# Mutations in a minibinder against a GFA family protein

Target, a GFA family protein from Alphaproteobacteria: MRVSVCHCLDCQKRSGSAFAVQARWPEEQVTTDGQSKTWVHFADSGNRITHHFCADCGSTVHFRIEGKFDGLVAIPLGAFDDPYFLKPRFSVWEKRKHDWVEILGDKVEHSQ

Starting binder, a minibinder: GNEKIYDVKNLEDLKKAIEKVKKSGRTAILRYISKKTGKPFYFRIRMVGGNRTIVVEPLSESEEDKKAFKELQKLVKEAFKNR

Structure prediction before any mutation:
Amino acid sequence: MRVSVCHCLDCQKRSGSAFAVQARWPEEQVTTDGQSKTWVHFADSGNRITHHFCADCGSTVHFRIEGKFDGLVAIPLGAFDDPYFLKPRFSVWEKRKHDWVEILGDKVEHSQ
Amino acid sequence: GNEKIYDVKNLEDLKKAIEKVKKSGRTAILRYISKKTGKPFYFRIRMVGGNRTIVVEPLSESEEDKKAFKELQKLVKEAFKNR
């Protein structure tokens, strides 16, 4: 499992926040009791993104990006009942990072 | 660390552990006793979206852990079958 921060504009739009923070897991480690709803949209790159969300509260539970991270499922950190994770391993697309944001941690790999 | 550990030998133990994790809202450890080997294997369990999605992650990546994970995965799928 890895925690990633993504600053790209699609992730900002998708999360409704200044940046997206998610953990990615092998599909076999994630089990859902049926009744999630799906919503499909396309990233600026053209990749299909499928969200599974809670029909009762409307929040995204997990999502997949077609053609990227094969076999992995992304879960927004805020969707966990216990959202406190270790610091991110990656902070990507920092050319789109808001200048008032700083992703701290000695082991964080920053990229543009 | 500070994570609670729940012993799991069978489906009933797993169902009880899942209910406790749902109630606490806290990350926990499952100590699964493999039916094939009688050995303990450790998995971190997390709840997502209240009680609709569960993540079970092995704490080690050995081949024995992968086999024990497959055993536990069958129980997890059965525990969610009628929910």
């Amino acid at each position: 499992m890895r925690v990633s921060v993504c600053h790209c504009l699609d992730c900002q739009k998708r999360s409704g926040s200044a940046f997206a923070v998610q953990a990615r897991w092998p599909e076999e480690q994630v089990t859902t009791d049926g009744q999630s709803k799906t919503w499909v949209h396309f990233a600026d790159s053209g990749n299909r993104i499928t969200h599974h969300f809670c029909a009762d509260c409307g929040s995204t539970v997990h999502f997949r990006i077609e053609g990227k991270f094969d076999g992995l499922v992304a879960i927004p950190l805020g969707a966990f009942d216990d959202p406190y994770f270790l610091k991110p391993r990656f902070s990507v697309w920092e050319k789109r990072k808001h200048d008032w944001v700083e992703i701290l941690g000695d082991k964080v790999e920053h990229s543009q | 660390g500070n994570e609670k550990i729940y012993d799991v030998k069978n489906l009933e133990d797993l169902k009880k552990a899942i209910e406790k994790v749902k109630k606490s809202g806290r990350t926990a450890i499952l100590r699964y006793i493999s039916k094939k080997t009688g050995k303990p294997f450790y998995f971190r369990i997390r709840m997502v979206g209240g009680n609709r999605t569960i993540v079970v992650e092995p704490l080690s990546e050995s081949e024995e852990d992968k086999k024990a994970f497959k055993e536990l995965q069958k129980l997890v799928k059965e525990a969610f079958k009628n929910r």

Every structure here is modelled, and whether a mutation strengthens, weakens or preserves binding was also judged by computation, not measured.

1. Trial 1: What happens when the aromatic residue near the end of the binder's helix 2 becomes a flexible, sulfur-containing one, p.Phe80Met?

Prediction: the mutation is neutral, and the starting design stays the running best. Phe80 lies against the target's Thr31, Thr32 and Asp33. Met80 keeps Thr31 and Asp33 but loses Thr32. Both side chains are large and mostly nonpolar, which may be why one can stand in for the other.

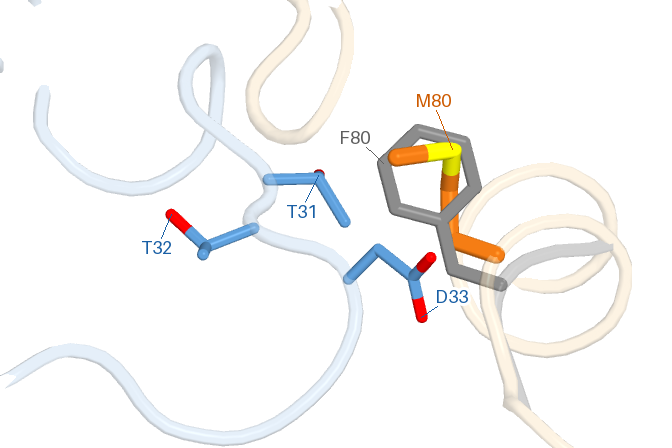
Close-up of p.Phe80Met, with the old side chain in gray, the new one in orange and the target's Thr31, Thr32 and Asp33 in blue. In every panel, a dashed line is a polar contact in that particular model; some don't hold up in repeat predictions, and the text doesn't count them.

2. Trial 2: Can four mutations work together: p.Met47Arg on strand 3, p.Arg52Lys on strand 4, p.Phe69Trp on helix 2 and p.Arg83His at the C-terminal end?

Prediction: the combination is strongly deleterious, so the starting design remains the running best. Arg47 keeps its backbone pairing with the target's Asp81 and adds a salt bridge to it. Elsewhere, Lys52 loses the salt bridge that Arg52 made with target Asp56, Trp69 keeps target Gln29 but loses Glu28, and binder Val76 lets go of target Thr31. The new charge pair apparently does not make up for the rest, though no single mutation can be blamed.

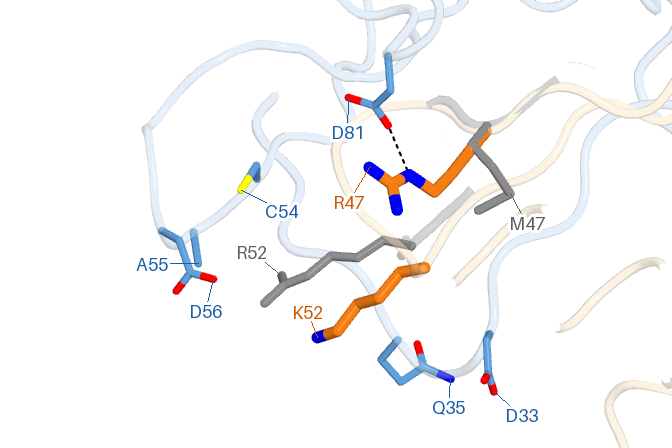
Close-up of p.Arg52Lys and p.Met47Arg, with the target's Asp33, Asp56 and Asp81 among the residues drawn.

3. Trial 3: How much does the positive charge on strand 4 matter, if p.Arg52Asn removes it?

Prediction: the modelled interaction is essentially unchanged, and the mutation is not carried forward. Arg52 forms a salt bridge with target Asp56, touches Cys54 and shares a backbone-to-backbone hydrogen bond with Asp33. Asn52 keeps only that last bond. The charge pair may therefore add little here, perhaps because it is exposed to water.

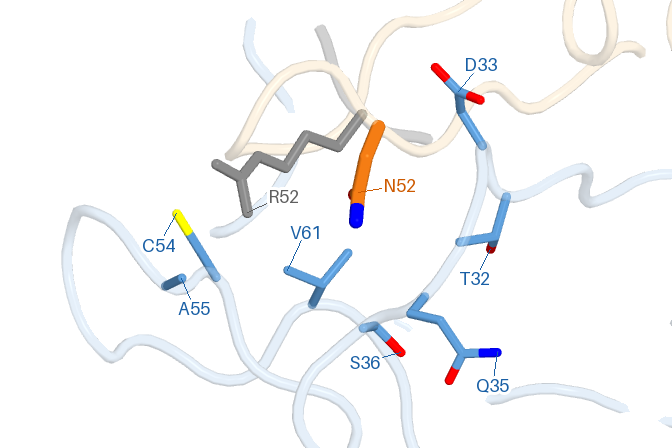
Close-up of p.Arg52Asn, with the target's Asp33 and Cys54 among the residues drawn.

4. Trial 4: Does a longer uncharged side chain at the same position, p.Arg52Gln, behave differently?

Prediction: this mutation is also tolerated, with no real change in predicted affinity, and the starting design is kept. Gln52 retains the backbone bond with target Asp33 and the contact with Cys54, while the salt bridge to Asp56 disappears. Like asparagine, glutamine is polar but neutral, so a full charge does not seem to be required at this position.

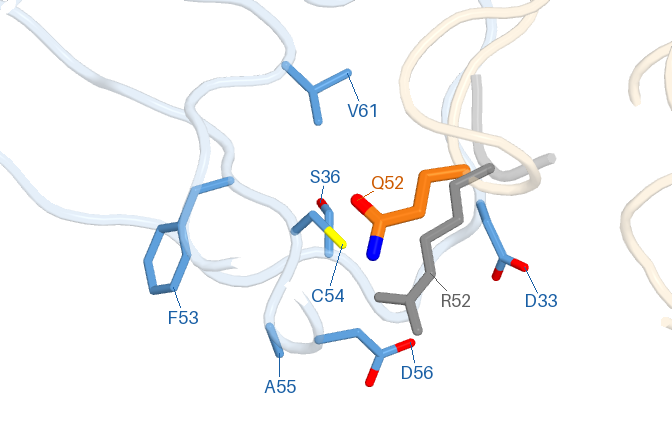
Close-up of p.Arg52Gln, with the target's Asp33, Cys54 and Asp56 among the residues drawn.

5. Trial 5: Can a small nonpolar residue in the middle of strand 4 be traded for an aromatic one that can also hydrogen-bond, p.Val55His?

Prediction: the trade is neutral, and the running best does not change. Val55 rests on the target's Trp25 and Phe80. His55 holds both and adds Gln29, including a hydrogen bond. Its binder neighbors lose ground, however: Arg46 and Glu57 no longer touch Trp25, and Pro58 leaves Gln29. The gains and losses may roughly cancel.

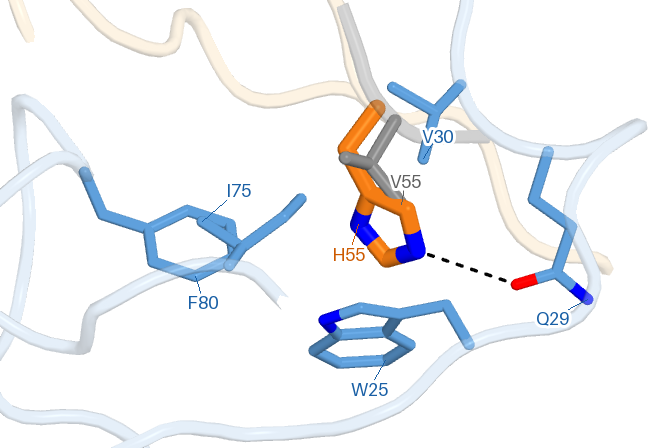
Close-up of p.Val55His, with the target's Trp25, Gln29 and Phe80 among the residues drawn.

6. Trial 6: What is the joint effect of p.Met47Leu on strand 3, p.Gly50Arg in the loop after it, and p.Lys66Glu and p.Phe80Met on helix 2?

Prediction: affinity decreases, and none of the four is kept. Leu47 and Met80 preserve the contacts of the residues they replace. Arg50 only grazes target Asp81, as glycine did, and position 66 has no lasting contact either way. The visible loss is at binder Thr27, whose hydrogen bonds to target Asp82 vanish. Since p.Phe80Met alone was neutral, the harm more likely comes from the other mutations or from the combination.

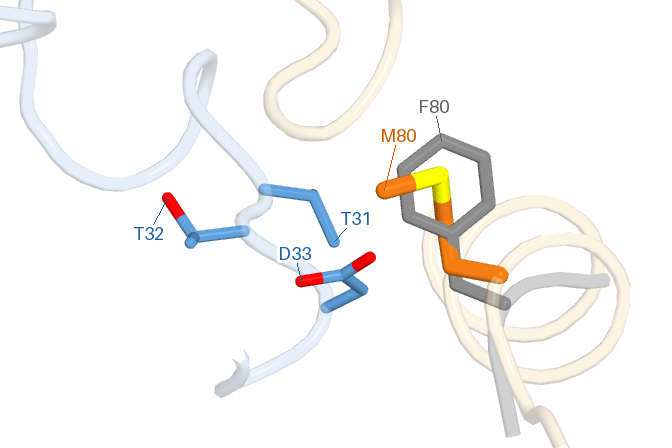
Close-up of p.Phe80Met within this combination, with the target's Thr31, Thr32 and Asp33.

7. Trial 7: How does the binder respond to p.Arg52Pro and p.Ile54Leu on strand 4, together with p.Leu59Glu in the following loop and p.Lys70Glu on helix 2?

Prediction: the combination is expected to hurt badly, and the starting design stays in place. Pro52 keeps the backbone bond with target Asp33 and gains one to Thr32, but the salt bridge to Asp56 is gone. Leu54 keeps its backbone bond with Thr31 without the side-chain contact. Binder Thr27 also loses its hydrogen bonds to target Asp82. Positions 59 and 70 make no steady contact before or after. Proline's rigidity may disturb the strand, but the trial cannot separate the four effects.

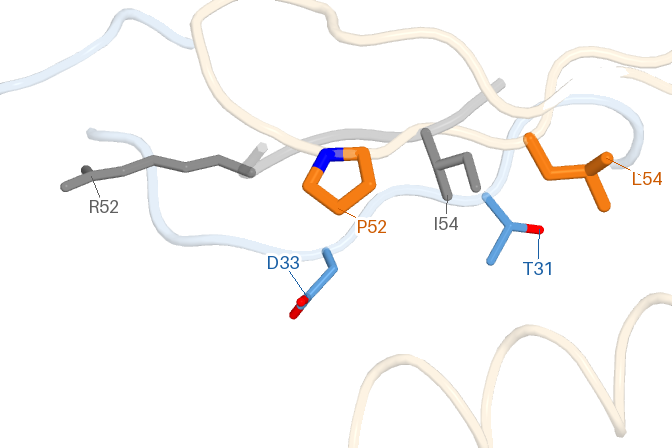
Close-up of p.Arg52Pro and p.Ile54Leu, the old binder laid onto the new pose, with the target's Thr31 and Asp33.

8. Trial 8: Will the interface accept p.Val48Phe on strand 3, p.Glu57Ile on strand 4, and p.Phe69Asp and p.Gln73Gly on helix 2?

Prediction: the set is severely damaging, and nothing is carried forward. Before the change, Val48 sits against the target's Val61, Ile75, Ala79 and Phe80, Glu57 touches Trp25 and Gln29, and Phe69 covers Glu28 and Gln29. Afterwards the model finds no dependable placement for the binder, so new contacts cannot be read. One plausible factor is Asp69, which would put a negative charge near the target's Glu28.

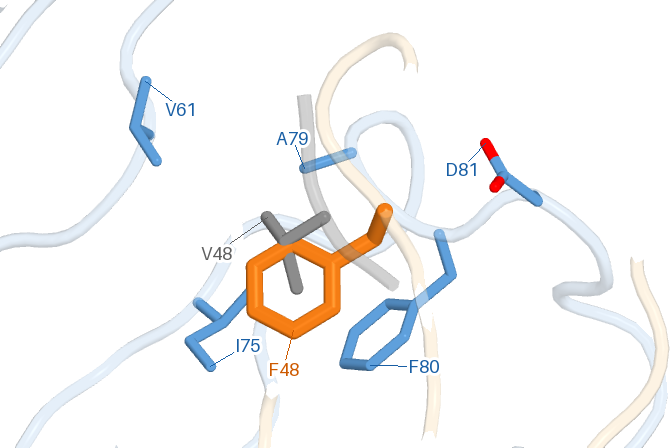
Close-up of p.Val48Phe, with the target's Val61, Ile75, Ala79 and Phe80 among the residues drawn.

9. Trial 9: What do milder swaps do: p.Thr27Asn in a loop, p.Val48Ile on strand 3, p.Ile54Phe on strand 4 and p.Phe69Leu on helix 2?

Prediction: the modelled interaction gets weaker, and the running best is unchanged. Ile48 reproduces every contact of Val48. Asn27 keeps the backbone hydrogen bond to target Asp82 but not the second bond. Phe54 loses its side-chain contact with Thr31, and Leu69 keeps Gln29 but not Glu28. Binder Arg52 gains hydrogen bonds to the backbone of target Asp33 and Gln35, evidently not enough to compensate. Leucine's smaller surface at position 69 may contribute.

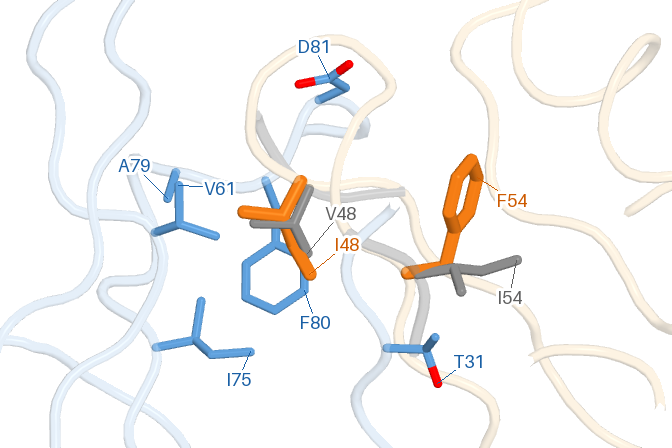
Close-up of p.Val48Ile and p.Ile54Phe, with the target's Thr31, Val61, Ile75, Ala79 and Phe80 among the residues drawn.

10. Trial 10: Does trimming and reshaping help, with p.Gly50Ala in a loop, p.Ile54Met and p.Glu57Ala on strand 4, and p.Phe80Leu on helix 2?

Prediction: this group is deleterious, and the starting design holds its place. Ala57 has only faint contact with the target's Trp25 and Gln29, where Glu57 was well seated. Met54 loses its side-chain contact with Thr31, Leu80 loses Thr32, and binder Pro58 leaves Gln29. Alanine's small size probably explains the thinner contact at position 57, but the share of each mutation in the result is unknown.

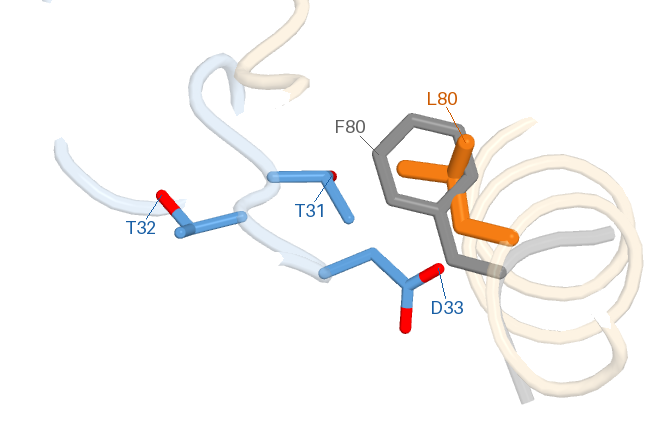
Close-up of p.Phe80Leu, with the target's Thr31, Thr32 and Asp33.

11. Trial 11: What follows from exchanging residues in the loop between strands 3 and 4, p.Gly49Asn + p.Asn51Gly, alongside p.Gln73Arg + p.Phe80Met on helix 2?

Prediction: affinity increases, and all four mutations are carried forward as the new running best. Asn49 keeps the backbone pairing with target Ala79, adds a backbone hydrogen bond to Asp81 and reaches Cys54 and Val61. Arg73 hydrogen-bonds to the backbone of Glu28, where Gln73 made only passing contact. Opposite charges on Arg73 and Glu28 may also help. Met80 was neutral alone in the starting design, so the gain probably lies mainly with the other changes, which are not separated here.

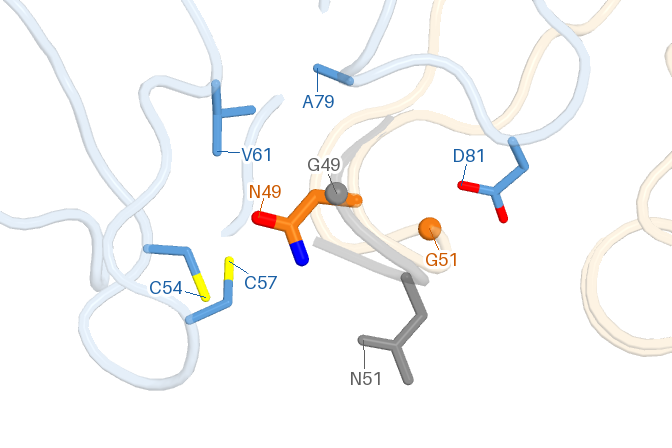
Close-up of p.Gly49Asn and p.Asn51Gly, with the target's Cys54, Val61, Ala79 and Asp81 among the residues drawn.

12. Trial 12: Can strand 4 carry a large aromatic residue with a hydroxyl group, p.Ile54Tyr?

Prediction: the mutation is strongly damaging, and the trial 11 design remains the running best. In that design, Ile54 touches the target only through a backbone pairing with Thr31, and Tyr54 keeps it. Binder Asn49 loses its backbone bond to Asp81, while Arg46 gains Phe85. These small shifts do not account for so large a drop; tyrosine's bulk may disturb the binder itself.

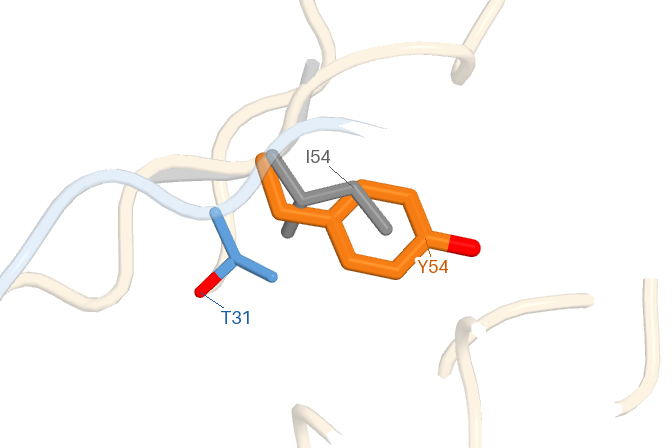
Close-up of p.Ile54Tyr, with the target's Thr31.

13. Trial 13: How does the running best take p.Met47Phe on strand 3, p.Arg52Lys on strand 4, p.Lys77Asn on helix 2 and p.Arg83Lys at the C-terminal end?

Prediction: a large loss is expected, and the four are dropped. Phe47 keeps its contacts with target Asp81, and Lys52 keeps both the backbone bond with Asp33 and the salt bridge to Asp56. Asn77 even gains a hydrogen bond to Thr31. Against that, Lys83 has a weaker hold on Asp33, Val76 loses Thr31 and Met80 loses Thr32. The contacts explain the size of the drop only in part.

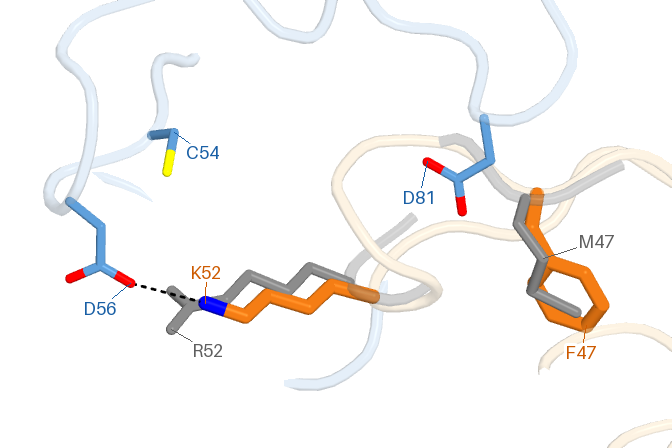
Close-up of p.Arg52Lys and p.Met47Phe, with the target's Cys54, Asp56 and Asp81.

14. Trial 14: Does position 80 on helix 2 need a nonpolar side chain, or will p.Met80Gln do?

Prediction: glutamine is tolerated, with predicted affinity about level, and Met80 stays. Gln80 keeps the target's Thr31 and Thr32 and adds Asp33. Binder Thr53 exchanges its hydrogen bond to Thr32 for simple contact. This patch of the target is itself polar, which may be why a polar side chain is acceptable.

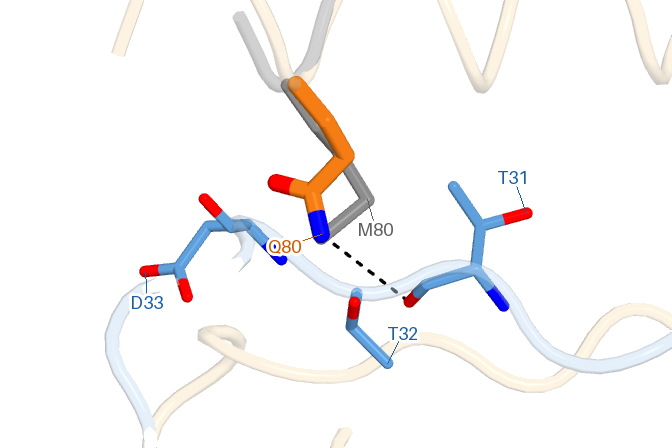
Close-up of p.Met80Gln, with the target's Thr31, Thr32 and Asp33.

15. Trial 15: What is the combined effect of p.Arg46Gln on strand 3, p.Asn49Gly in the loop, p.Ile54Leu on strand 4 and p.Met80Leu on helix 2?

Prediction: the combination is disadvantageous, and the running best stands. Gln46 still lies on the target's Trp25 and Phe80 and adds Phe85. Gly49 loses Cys54, Val61 and the backbone bond to Asp81, keeping only the pairing with Ala79. Leu80 loses Thr32. Glycine has no side chain with which to replace asparagine's contacts, a likely but unproven part of the decline.

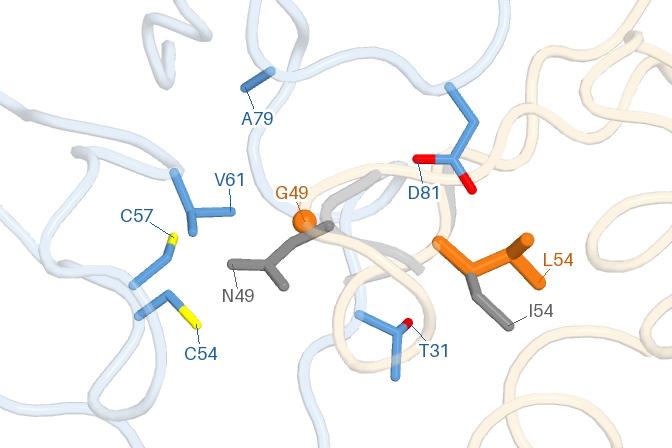
Close-up of p.Asn49Gly and p.Ile54Leu, with the target's Thr31, Cys54, Val61, Ala79 and Asp81 among the residues drawn.

16. Trial 16: Would a long, positively charged side chain suit strand 4, in p.Ile54Lys?

Prediction: it is highly deleterious, and isoleucine is retained. Lys54 keeps the backbone pairing with target Thr31. Binder Val76 loses its contact with the same threonine, and Arg46 gains Phe85. Those changes look too small for the result. A charge replacing a nonpolar side chain may unsettle the binder's own packing.

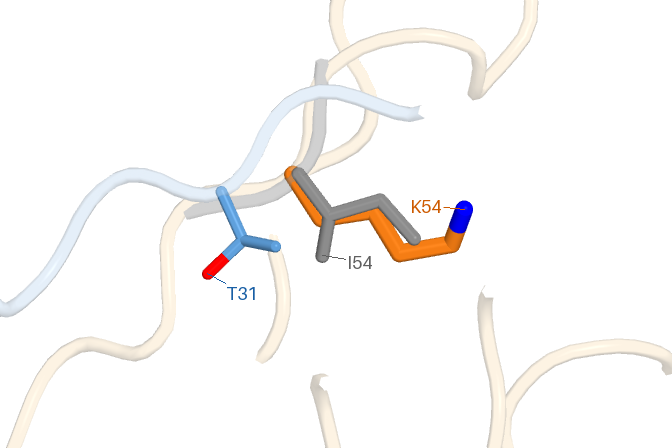
Close-up of p.Ile54Lys, with the target's Thr31.

17. Trial 17: What do p.Ala28Gly on strand 2, p.Asn49Gly in the loop, p.Thr53Ile on strand 4 and p.Met80Phe on helix 2 do together?

Prediction: the set is unfavorable, lowering predicted affinity, and none is carried forward. Ile53 gives up a hydrogen bond to target Thr32 but now touches Thr32, Val61 and His62. Phe80 gains Asp33. Gly49 keeps its backbone bonds to Ala79 and Asp81 but loses Cys54 and Val61. Position 28 has no steady contact in either design. The loss of asparagine's side chain may outweigh the gains, though the mutations are not separated.

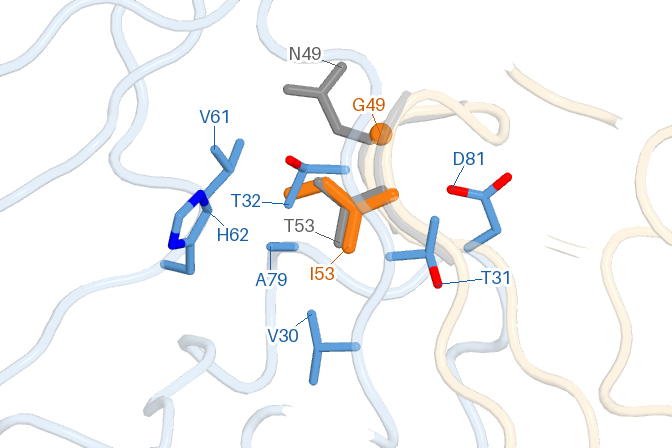
Close-up of p.Thr53Ile and p.Asn49Gly, with the target's Thr32, Val61, His62, Ala79 and Asp81 among the residues drawn.

18. Trial 18: How does the complex fare with p.Val48Lys on strand 3, p.Gly51Gln in the loop, and p.Phe69Ser and p.Arg73Thr on helix 2?

Prediction: binding is expected to suffer severely, and the running best is kept. Val48 had covered the target's Ile75, Ala79 and Phe80, Phe69 had covered Glu28 and Gln29, and Arg73 had held Glu28. The model gives no trustworthy position for the altered binder, so its contacts stay unknown. Placing a charged lysine against a nonpolar patch is a likely contributor.

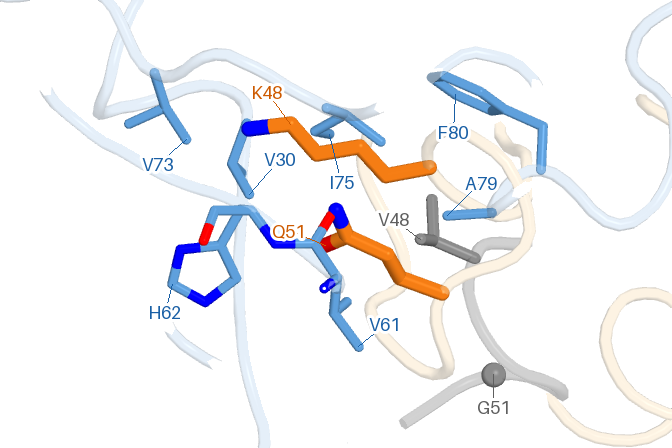
Close-up of p.Val48Lys and p.Gly51Gln, the variant laid onto the earlier design's pose, with the target's Val61, Ile75, Ala79 and Phe80 among the residues drawn.

19. Trial 19: What does p.Thr53Ile do by itself on strand 4?

Prediction: the mutation is advantageous, and it is carried forward as the new running best. Thr53 made one hydrogen bond to target Thr32. Ile53 gives that up and instead lies against Thr32, Val61 and His62, while binder Arg52 gains contact with Asp33. A larger nonpolar side chain probably suits the neighborhood of Val61 better.

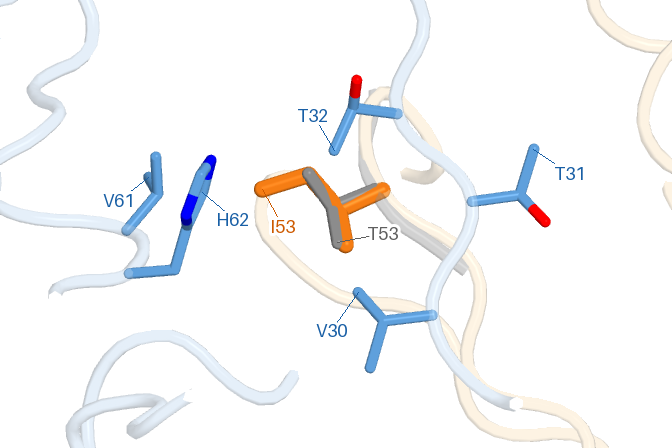
Close-up of p.Thr53Ile, with the target's Thr32, Val61 and His62 among the residues drawn.

The overall best is the trial 19 design, which carries p.Gly49Asn + p.Asn51Gly + p.Thr53Ile + p.Gln73Arg + p.Phe80Met and is predicted to bind far better than the starting design.

Final binder: GNEKIYDVKNLEDLKKAIEKVKKSGRTAILRYISKKTGKPFYFRIRMVNGGRIIVVEPLSESEEDKKAFKELRKLVKEAMKNR

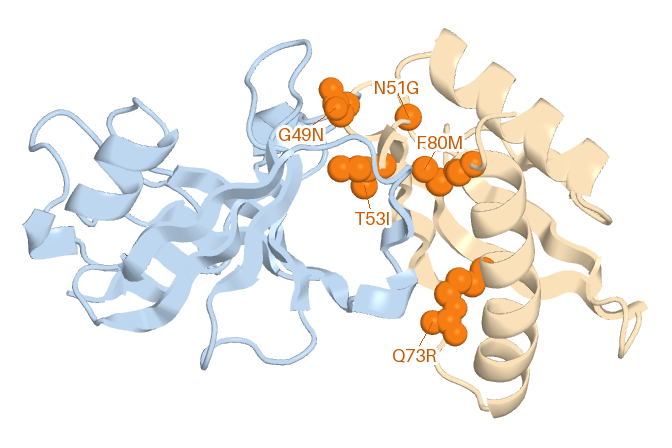
The whole final complex, with the target in pale blue, the binder in pale orange and the side chains that differ from the start as orange spheres.

What this target wants from a binder

The predictions favor a nonpolar strand face against the target's Trp25, Val61, Ile75, Ala79 and Phe80. Binder position 48 should stay small and nonpolar: phenylalanine and lysine both appeared in combinations that failed badly. Position 53 favors isoleucine over threonine, the clearest single gain. Position 55 accepts valine or histidine.

Position 54 is best left as isoleucine. Tyrosine and lysine were each strongly damaging alone, and leucine, phenylalanine and methionine appeared only in losing combinations.

In the loop, asparagine at 49 looks useful: it arrived with a gain, and both combinations that removed it lost. On helix 2, phenylalanine at 69 seems worth keeping, since every combination replacing it did worse, and arginine at 73 suits the acidic Glu28. Neither position was tested alone. Position 80 is forgiving, with phenylalanine, methionine and glutamine about equal.

At 52, the backbone bond with Asp33 persists in every variant, and neutral asparagine or glutamine serves about as well as arginine; lysine and proline were seen only in losing groups. What to avoid, then, is charge in the nonpolar patch, changes at 54, and counting on an added salt bridge to rescue a design.